# Minibinder replacements against an AsnC/Lrp ligand binding domain

The target was Transcription regulator AsnC/Lrp ligand binding domain-containing protein from Pedobacter yonginense.

Target sequence: MLAISRKRLRSSISKKSEIFLPPFPLVQLKNHGQDSIDIFKQEMGRHAQVMECYHVTGNFDFMLKIVTIDMTAYNDFLRENISANPLVGKIQSFMVLSQSKRETAYMI

Starting binder: PPDVSKEVVKYPDEDLGTDVYEITITVDGNPFEATAYRALDDPDLVVARFDPNNPAFYDSFGIILDVVKEVVN

This is the structural model for those sequences.
């Protein structure tokens, strides 16, 4: 019965061998002027994948919460929308990887 | 298949309270850096830091990720 229960929870399906938690990349802009900060914030607000955008202090200017379907989609999003942005100078990406299969929806 | 090699330096980090792996992954002559360690409170979780500032990183992402998982496993 547990295997049947897992199959009826389609919205909670994850990859068989991995758990993907939302990553929080740190972004440093090339120019810390207010115009560059305001433009970057506006551009991040256009992406549905950017759930949260925090203007922070220190070595980085922004911390983003990015939600994508998997790690490949995250890599593509980061390349196309953050790394390719001419305002962006430096990115540091933290990822949480799982070595265990996630037990959701009562897998047998 | 691409030419893949790795160099690993493992050291104890007093601030994190765990061993840290500094990993250099070379894919077809392009070096990429990663830092990884197992979470203290959940040994099934690995925290990995990447600096994807080389554009070639994105083309090698899958390979880099697989090497990091192998090293810390």

All structures and binding effects described here were computed, not measured.

## Strand 4, its preceding loop and helix 1

L45R is worth a look, because it was predicted to impair binding severely. In the starting binder, L45 of strand 4 lay against the target's V96, whereas the mutant could not be placed on the target reliably. A long, positively charged side chain may have been a poor neighbor for that hydrophobic residue.

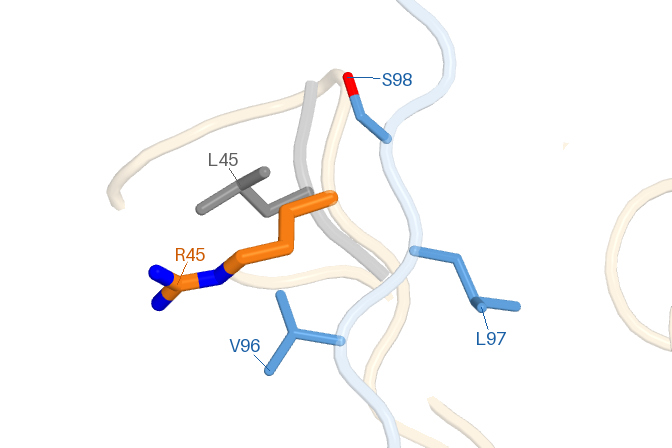
L45R overlaid on the earlier pose near V96, L97 and S98, with the old side chain in gray, the new one in orange and target residues in blue. Throughout, dashed lines are the polar contacts of just the one model drawn; some don't hold up in repeat predictions, and the text doesn't count them.

Carrying Y58H, the binder was probably much weaker than the working design, still the starting sequence. Y58, in binder helix 1, had touched the target's N75, L78, R79 and S83, hydrogen bonding to S83 and, through backbone, to N75. The mutant had no dependable bound structure. In this sequence, the smaller, more polar ring may have been too little to anchor the helix.

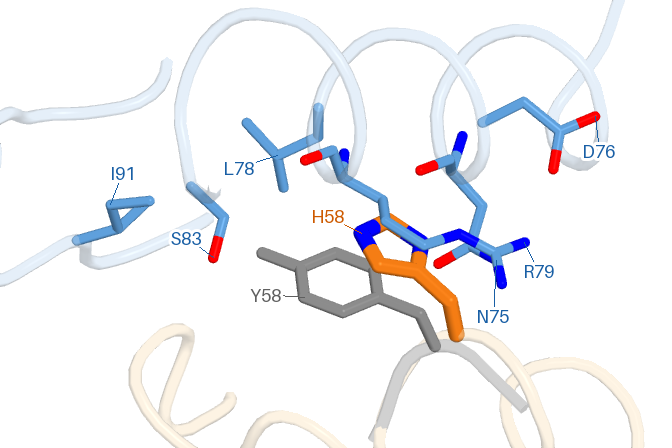
Y58H overlaid on the earlier pose, with target residues including N75, L78, R79 and S83.

Once D44H was made, the modelled interaction was badly undermined. D44, in the binder loop before strand 4, had paired its backbone with the target's Q99 and both touched and hydrogen bonded to S100. With histidine, the binding arrangement became uncertain. The short, negative side chain may have helped secure this end of the strand in a way that a bulkier ring could not.

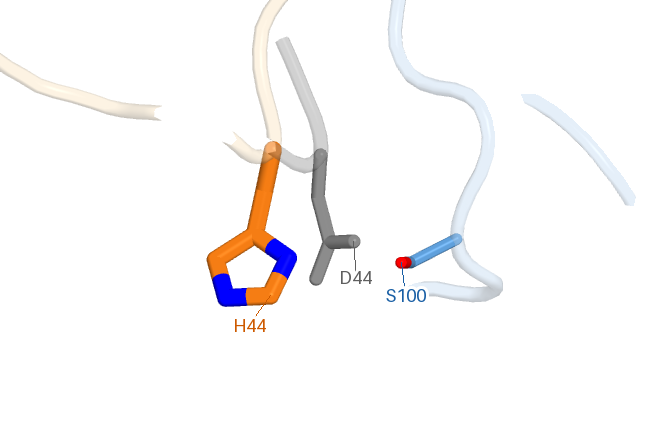
D44H overlaid on the earlier pose beside the target's S100.

For D59L, the predicted outcome was a large loss of affinity. D59 of binder helix 1 had formed a salt bridge with the target's R79, and the mutant found no convincing position on the target. Leucine cannot complement arginine's charge, which plausibly explained the loss.

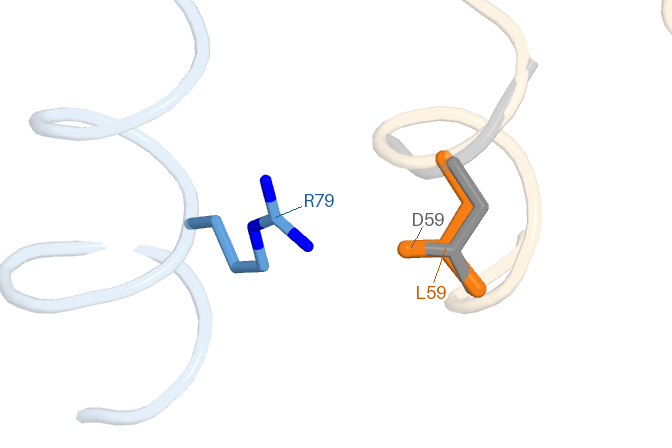
D59L overlaid on the earlier pose beside the target's R79.

Y58F made predicted binding stronger. Removing the hydroxyl cost the hydrogen bond to the target's S83, but the ring still rested against N75, L78, R79 and S83, and the backbone hydrogen bond to N75 remained. The binder's N53 also lost contact with the target's K90. The hydroxyl was evidently dispensable and perhaps fitted awkwardly, though the contacts alone did not explain the gain. This mutant became the working design.

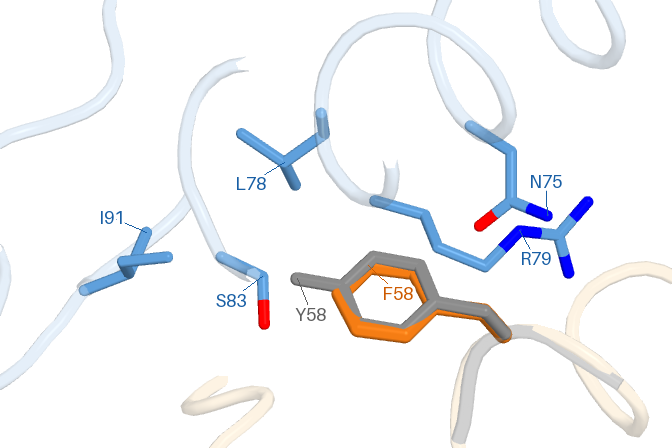
Y58F among the target's N75, L78, R79, S83 and I91.

## Around target M95 and R79

The F50L variant probably bound about as strongly as the working design. Like phenylalanine, leucine at this strand 4 position lay against the target's M95 and paired its backbone with S93. Elsewhere, the binder's P52 gained contact with the target's L78, and F58 gained a backbone hydrogen bond to R79, with no net benefit. A sizeable hydrophobic side chain seemed sufficient at position 50, aromatic or not. F50 was kept.

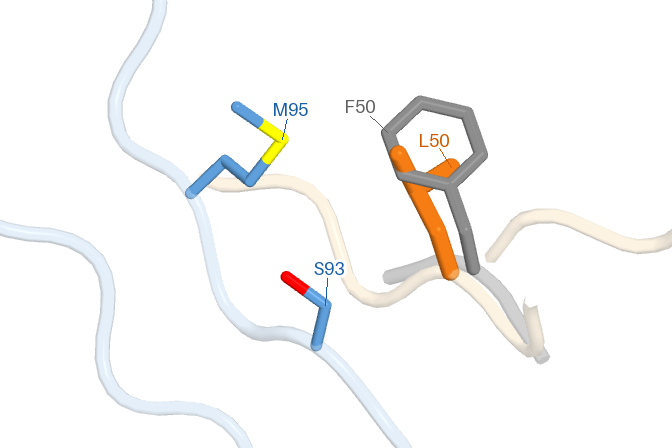
F50L beside the target's S93 and M95.

D59T is worth a look, because it sharply impaired binding in the prediction. No trustworthy complex emerged without the aspartate that had bridged to the target's R79. Threonine is polar but uncharged, so together with D59L this suggested that polarity alone could not stand in for the carboxylate. Aspartate can also stabilize the start of a helix, which may have contributed.

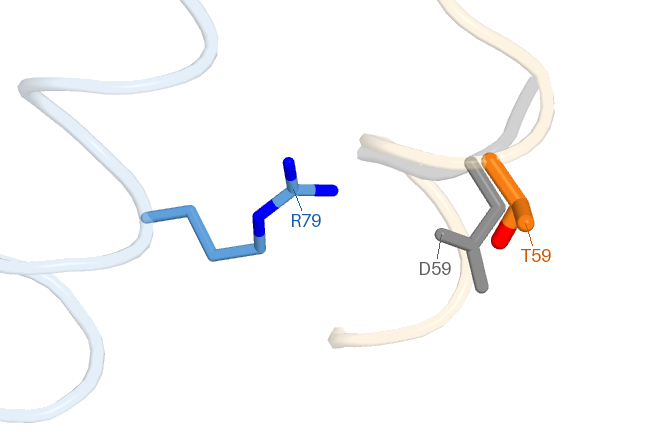
D59T overlaid on the earlier pose next to the target's R79.

Carrying F50N, the binder was probably far weaker than the working design. The binder's F50 had covered the target's M95 while its backbone bonded to S93, and the mutant's placement was unreliable. Asparagine is close to leucine in size, so the contrast with F50L pointed to chemistry: a polar amide was likely costly to bury against methionine.

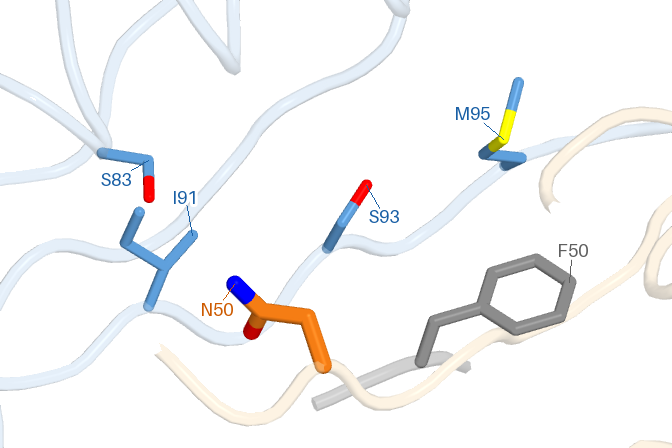
F50N overlaid on the earlier pose near the target's S83, I91, S93 and M95.

Once F61W was made, the computed interaction was greatly weakened. F61 projected from binder helix 1 onto the target's M71, N75 and M95, spanning a target helix and strand. The tryptophan mutant had no well-defined binding mode. Both residues are aromatic, so the likely problem was that the larger double ring did not fit the space.

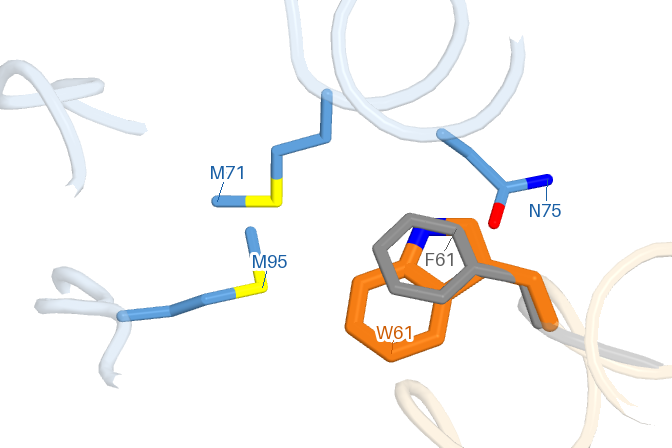
F61W overlaid on the earlier pose against the target's M71, N75 and M95.

For A48I, the prediction was a steep loss of affinity. The binder's A48 sat in strand 4, where its backbone hydrogen bonded to the target's M95, and with isoleucine the complex could not be modelled with confidence. Isoleucine generally suits strands, so crowding seemed the better explanation: its branched side chain may have kept the two backbones from meeting.

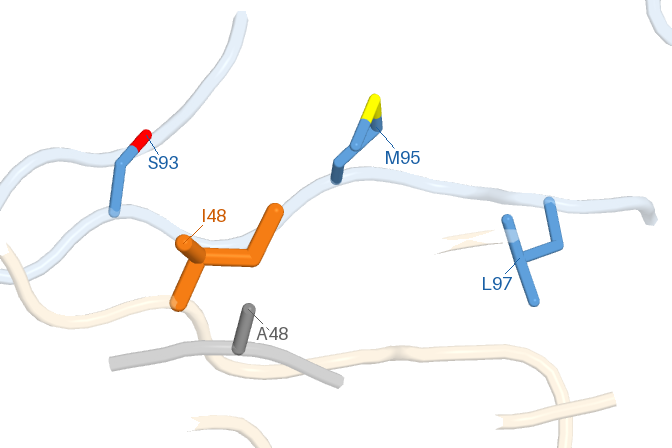
A48I near the target's S93, M95 and L97.

## The ends of strand 4 and the target helices

P52V made binding stronger in the model. In the binder loop after strand 4, proline had only leaned on the target's I91. Valine kept that contact and added a backbone-to-backbone hydrogen bond with it. Proline has no backbone NH to donate, so the replacement probably helped by extending the strand pairing while remaining hydrophobic. The binder's F58 also gained a backbone hydrogen bond to the target's R79, while L45 eased away from V96. The working design now carried Y58F+P52V.

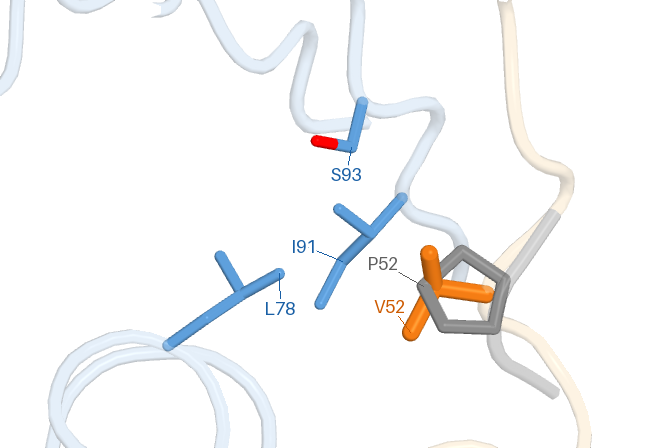
P52V beside the target's L78, I91 and S93.

The L45W variant probably bound about as strongly as the working design. The binder's L45 now only grazed the target's V96, and tryptophan restored a fuller contact. That this brought no clear gain suggested that the position had room for bulk but contributed little through packing. L45 stayed.

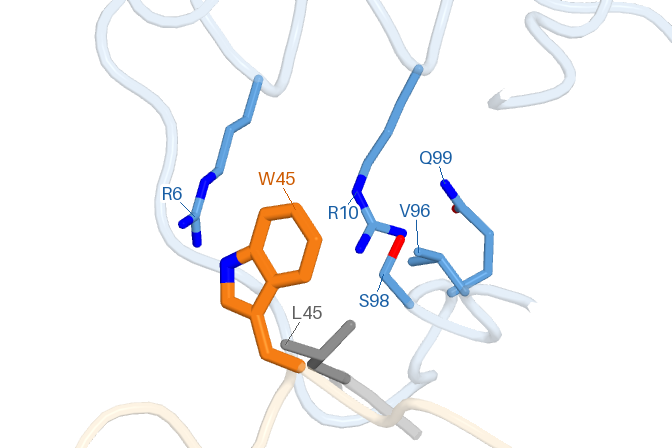
L45W with the target's R6, R10, V96, S98 and Q99.

F58H is worth a look, because it improved predicted binding. Histidine kept the backbone hydrogen bonds to the target's N75 and R79 and still lay against L78, R79 and S83. It also formed new hydrogen bonds to N75 and S83, so a small polar ring seemed to suit this partly polar patch. Elsewhere, the binder's L45 regained the target's V96, and L65 gained contact with L97 as A48 lost it. The replacement was carried forward.

Histidine at this position had fared very badly in the starting binder, and the only difference between the two histidine mutants was P52V. One inference is that the extra strand pairing at the target's I91 steadied the binder enough for histidine to reach its partners.

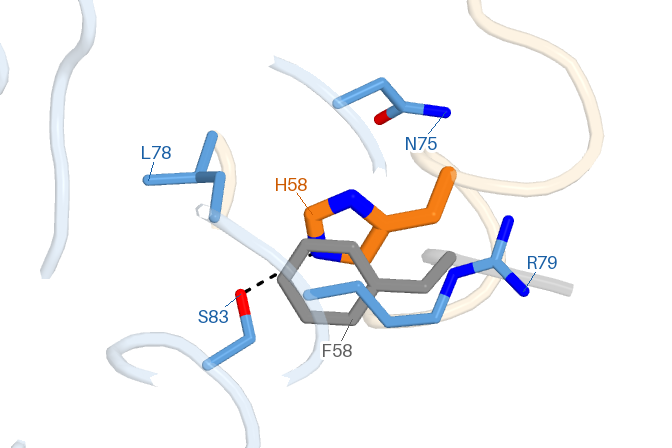
F58H among the target's N75, L78, R79 and S83.

Carrying L45A, the binder was probably much the same in strength as the working design, although it shifted on the target. Leucine had touched the target's V96, whereas alanine only brushed S98 and Q99. The binder's D42 gained a hydrogen bond to the target's S100, and D44 gained contact with S100 and a backbone hydrogen bond to S98. Meanwhile, the binder's L65 and K69 lost the target's L97, and these changes may have offset each other. With both alanine and tryptophan tolerated, arginine's effect looked more a matter of charge than size. L45 was retained.

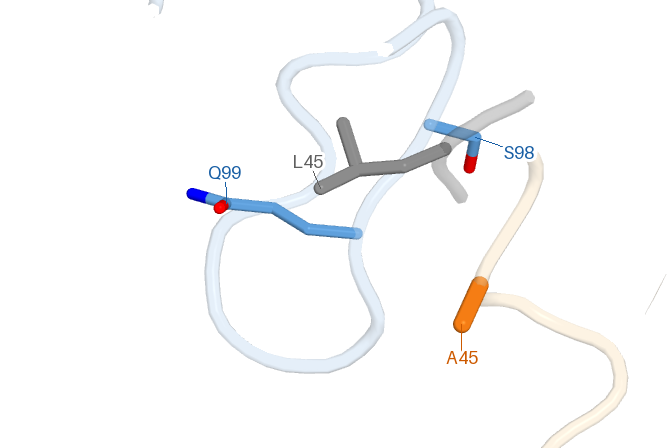
L45A beside the target's S98 and Q99, with the old binder overlaid on the new pose.

## Helix 1 against the target strand

Once V68E was made, the predicted interaction was severely undermined. V68, toward the end of binder helix 1, had rested on the target's L97, and the mutant had no reliable docking position. Glutamate probably removed a hydrophobic contact and put a charge where it could not be satisfied.

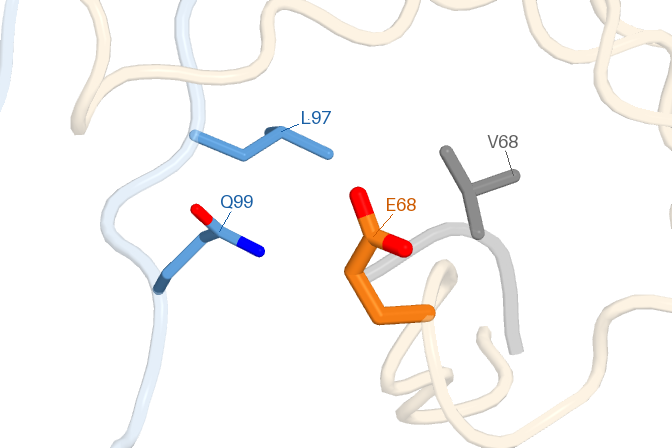
V68E overlaid on the earlier pose near the target's L97 and Q99.

For F57L, the computed outcome was a large drop in affinity. F57 of binder helix 1 had made only glancing contact with the target's N75 and M95, yet the mutant gave no credible bound structure. Such light contacts did not explain the loss. The ring may have supported the binder's own core or positioned its neighbors, H58 and F61.

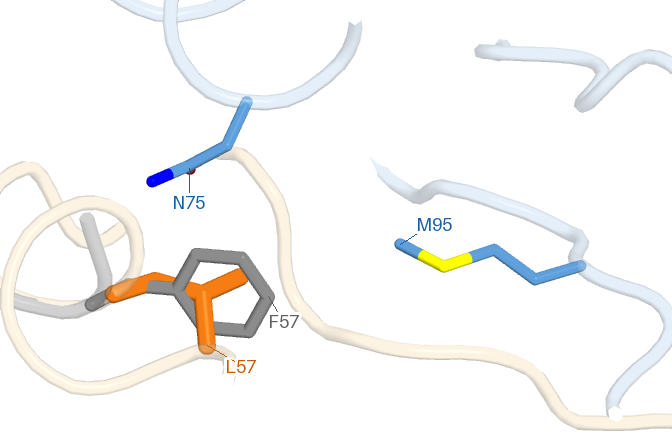
F57L overlaid on the earlier pose near the target's N75 and M95.

## What the target wants from a binder

The best design carried P52V+Y58H relative to the start, reached by way of F58, and was predicted to bind far better than the starting binder.

Final binder: PPDVSKEVVKYPDEDLGTDVYEITITVDGNPFEATAYRALDDPDLVVARFDVNNPAFHDSFGIILDVVKEVVN

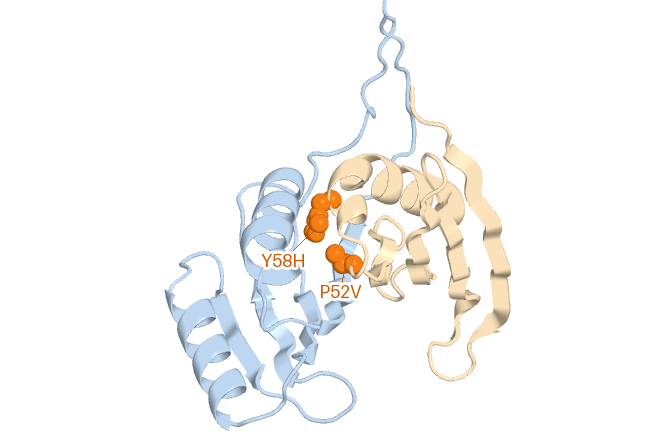
The whole final complex, with the target in pale blue, the binder in pale orange and side chains that differ from the start as orange spheres.

The predictions favored a binder strand paired along the target's I91 to Q99, with backbone hydrogen bonds from binder positions 52, 50, 48, 46 and 44 to the target's I91, S93, M95, L97 and Q99, respectively. Along that stretch, they favored valine over proline at 52, phenylalanine or leucine at 50 and a small side chain at 48. Aspartate was preferred at 44, where it formed a salt bridge with the target's K101 in the final model. Position 45 accepted nonpolar side chains of very different sizes.

On the binder helix, the predictions favored phenylalanine at 57 and 61 and a hydrophobic residue at 68, facing the target's L97. At 58, histidine did best against the target's N75 and S83, but only with V52 in place. Aspartate was preferred at 59, although its salt bridge to R79 was not among the final model's contacts.

The modelled results argued against extra bulk at binder positions 48 and 61, a polar side chain at 50, arginine at 45, glutamate at 68, leucine at 57, and giving up the negative charge at 44 or 59.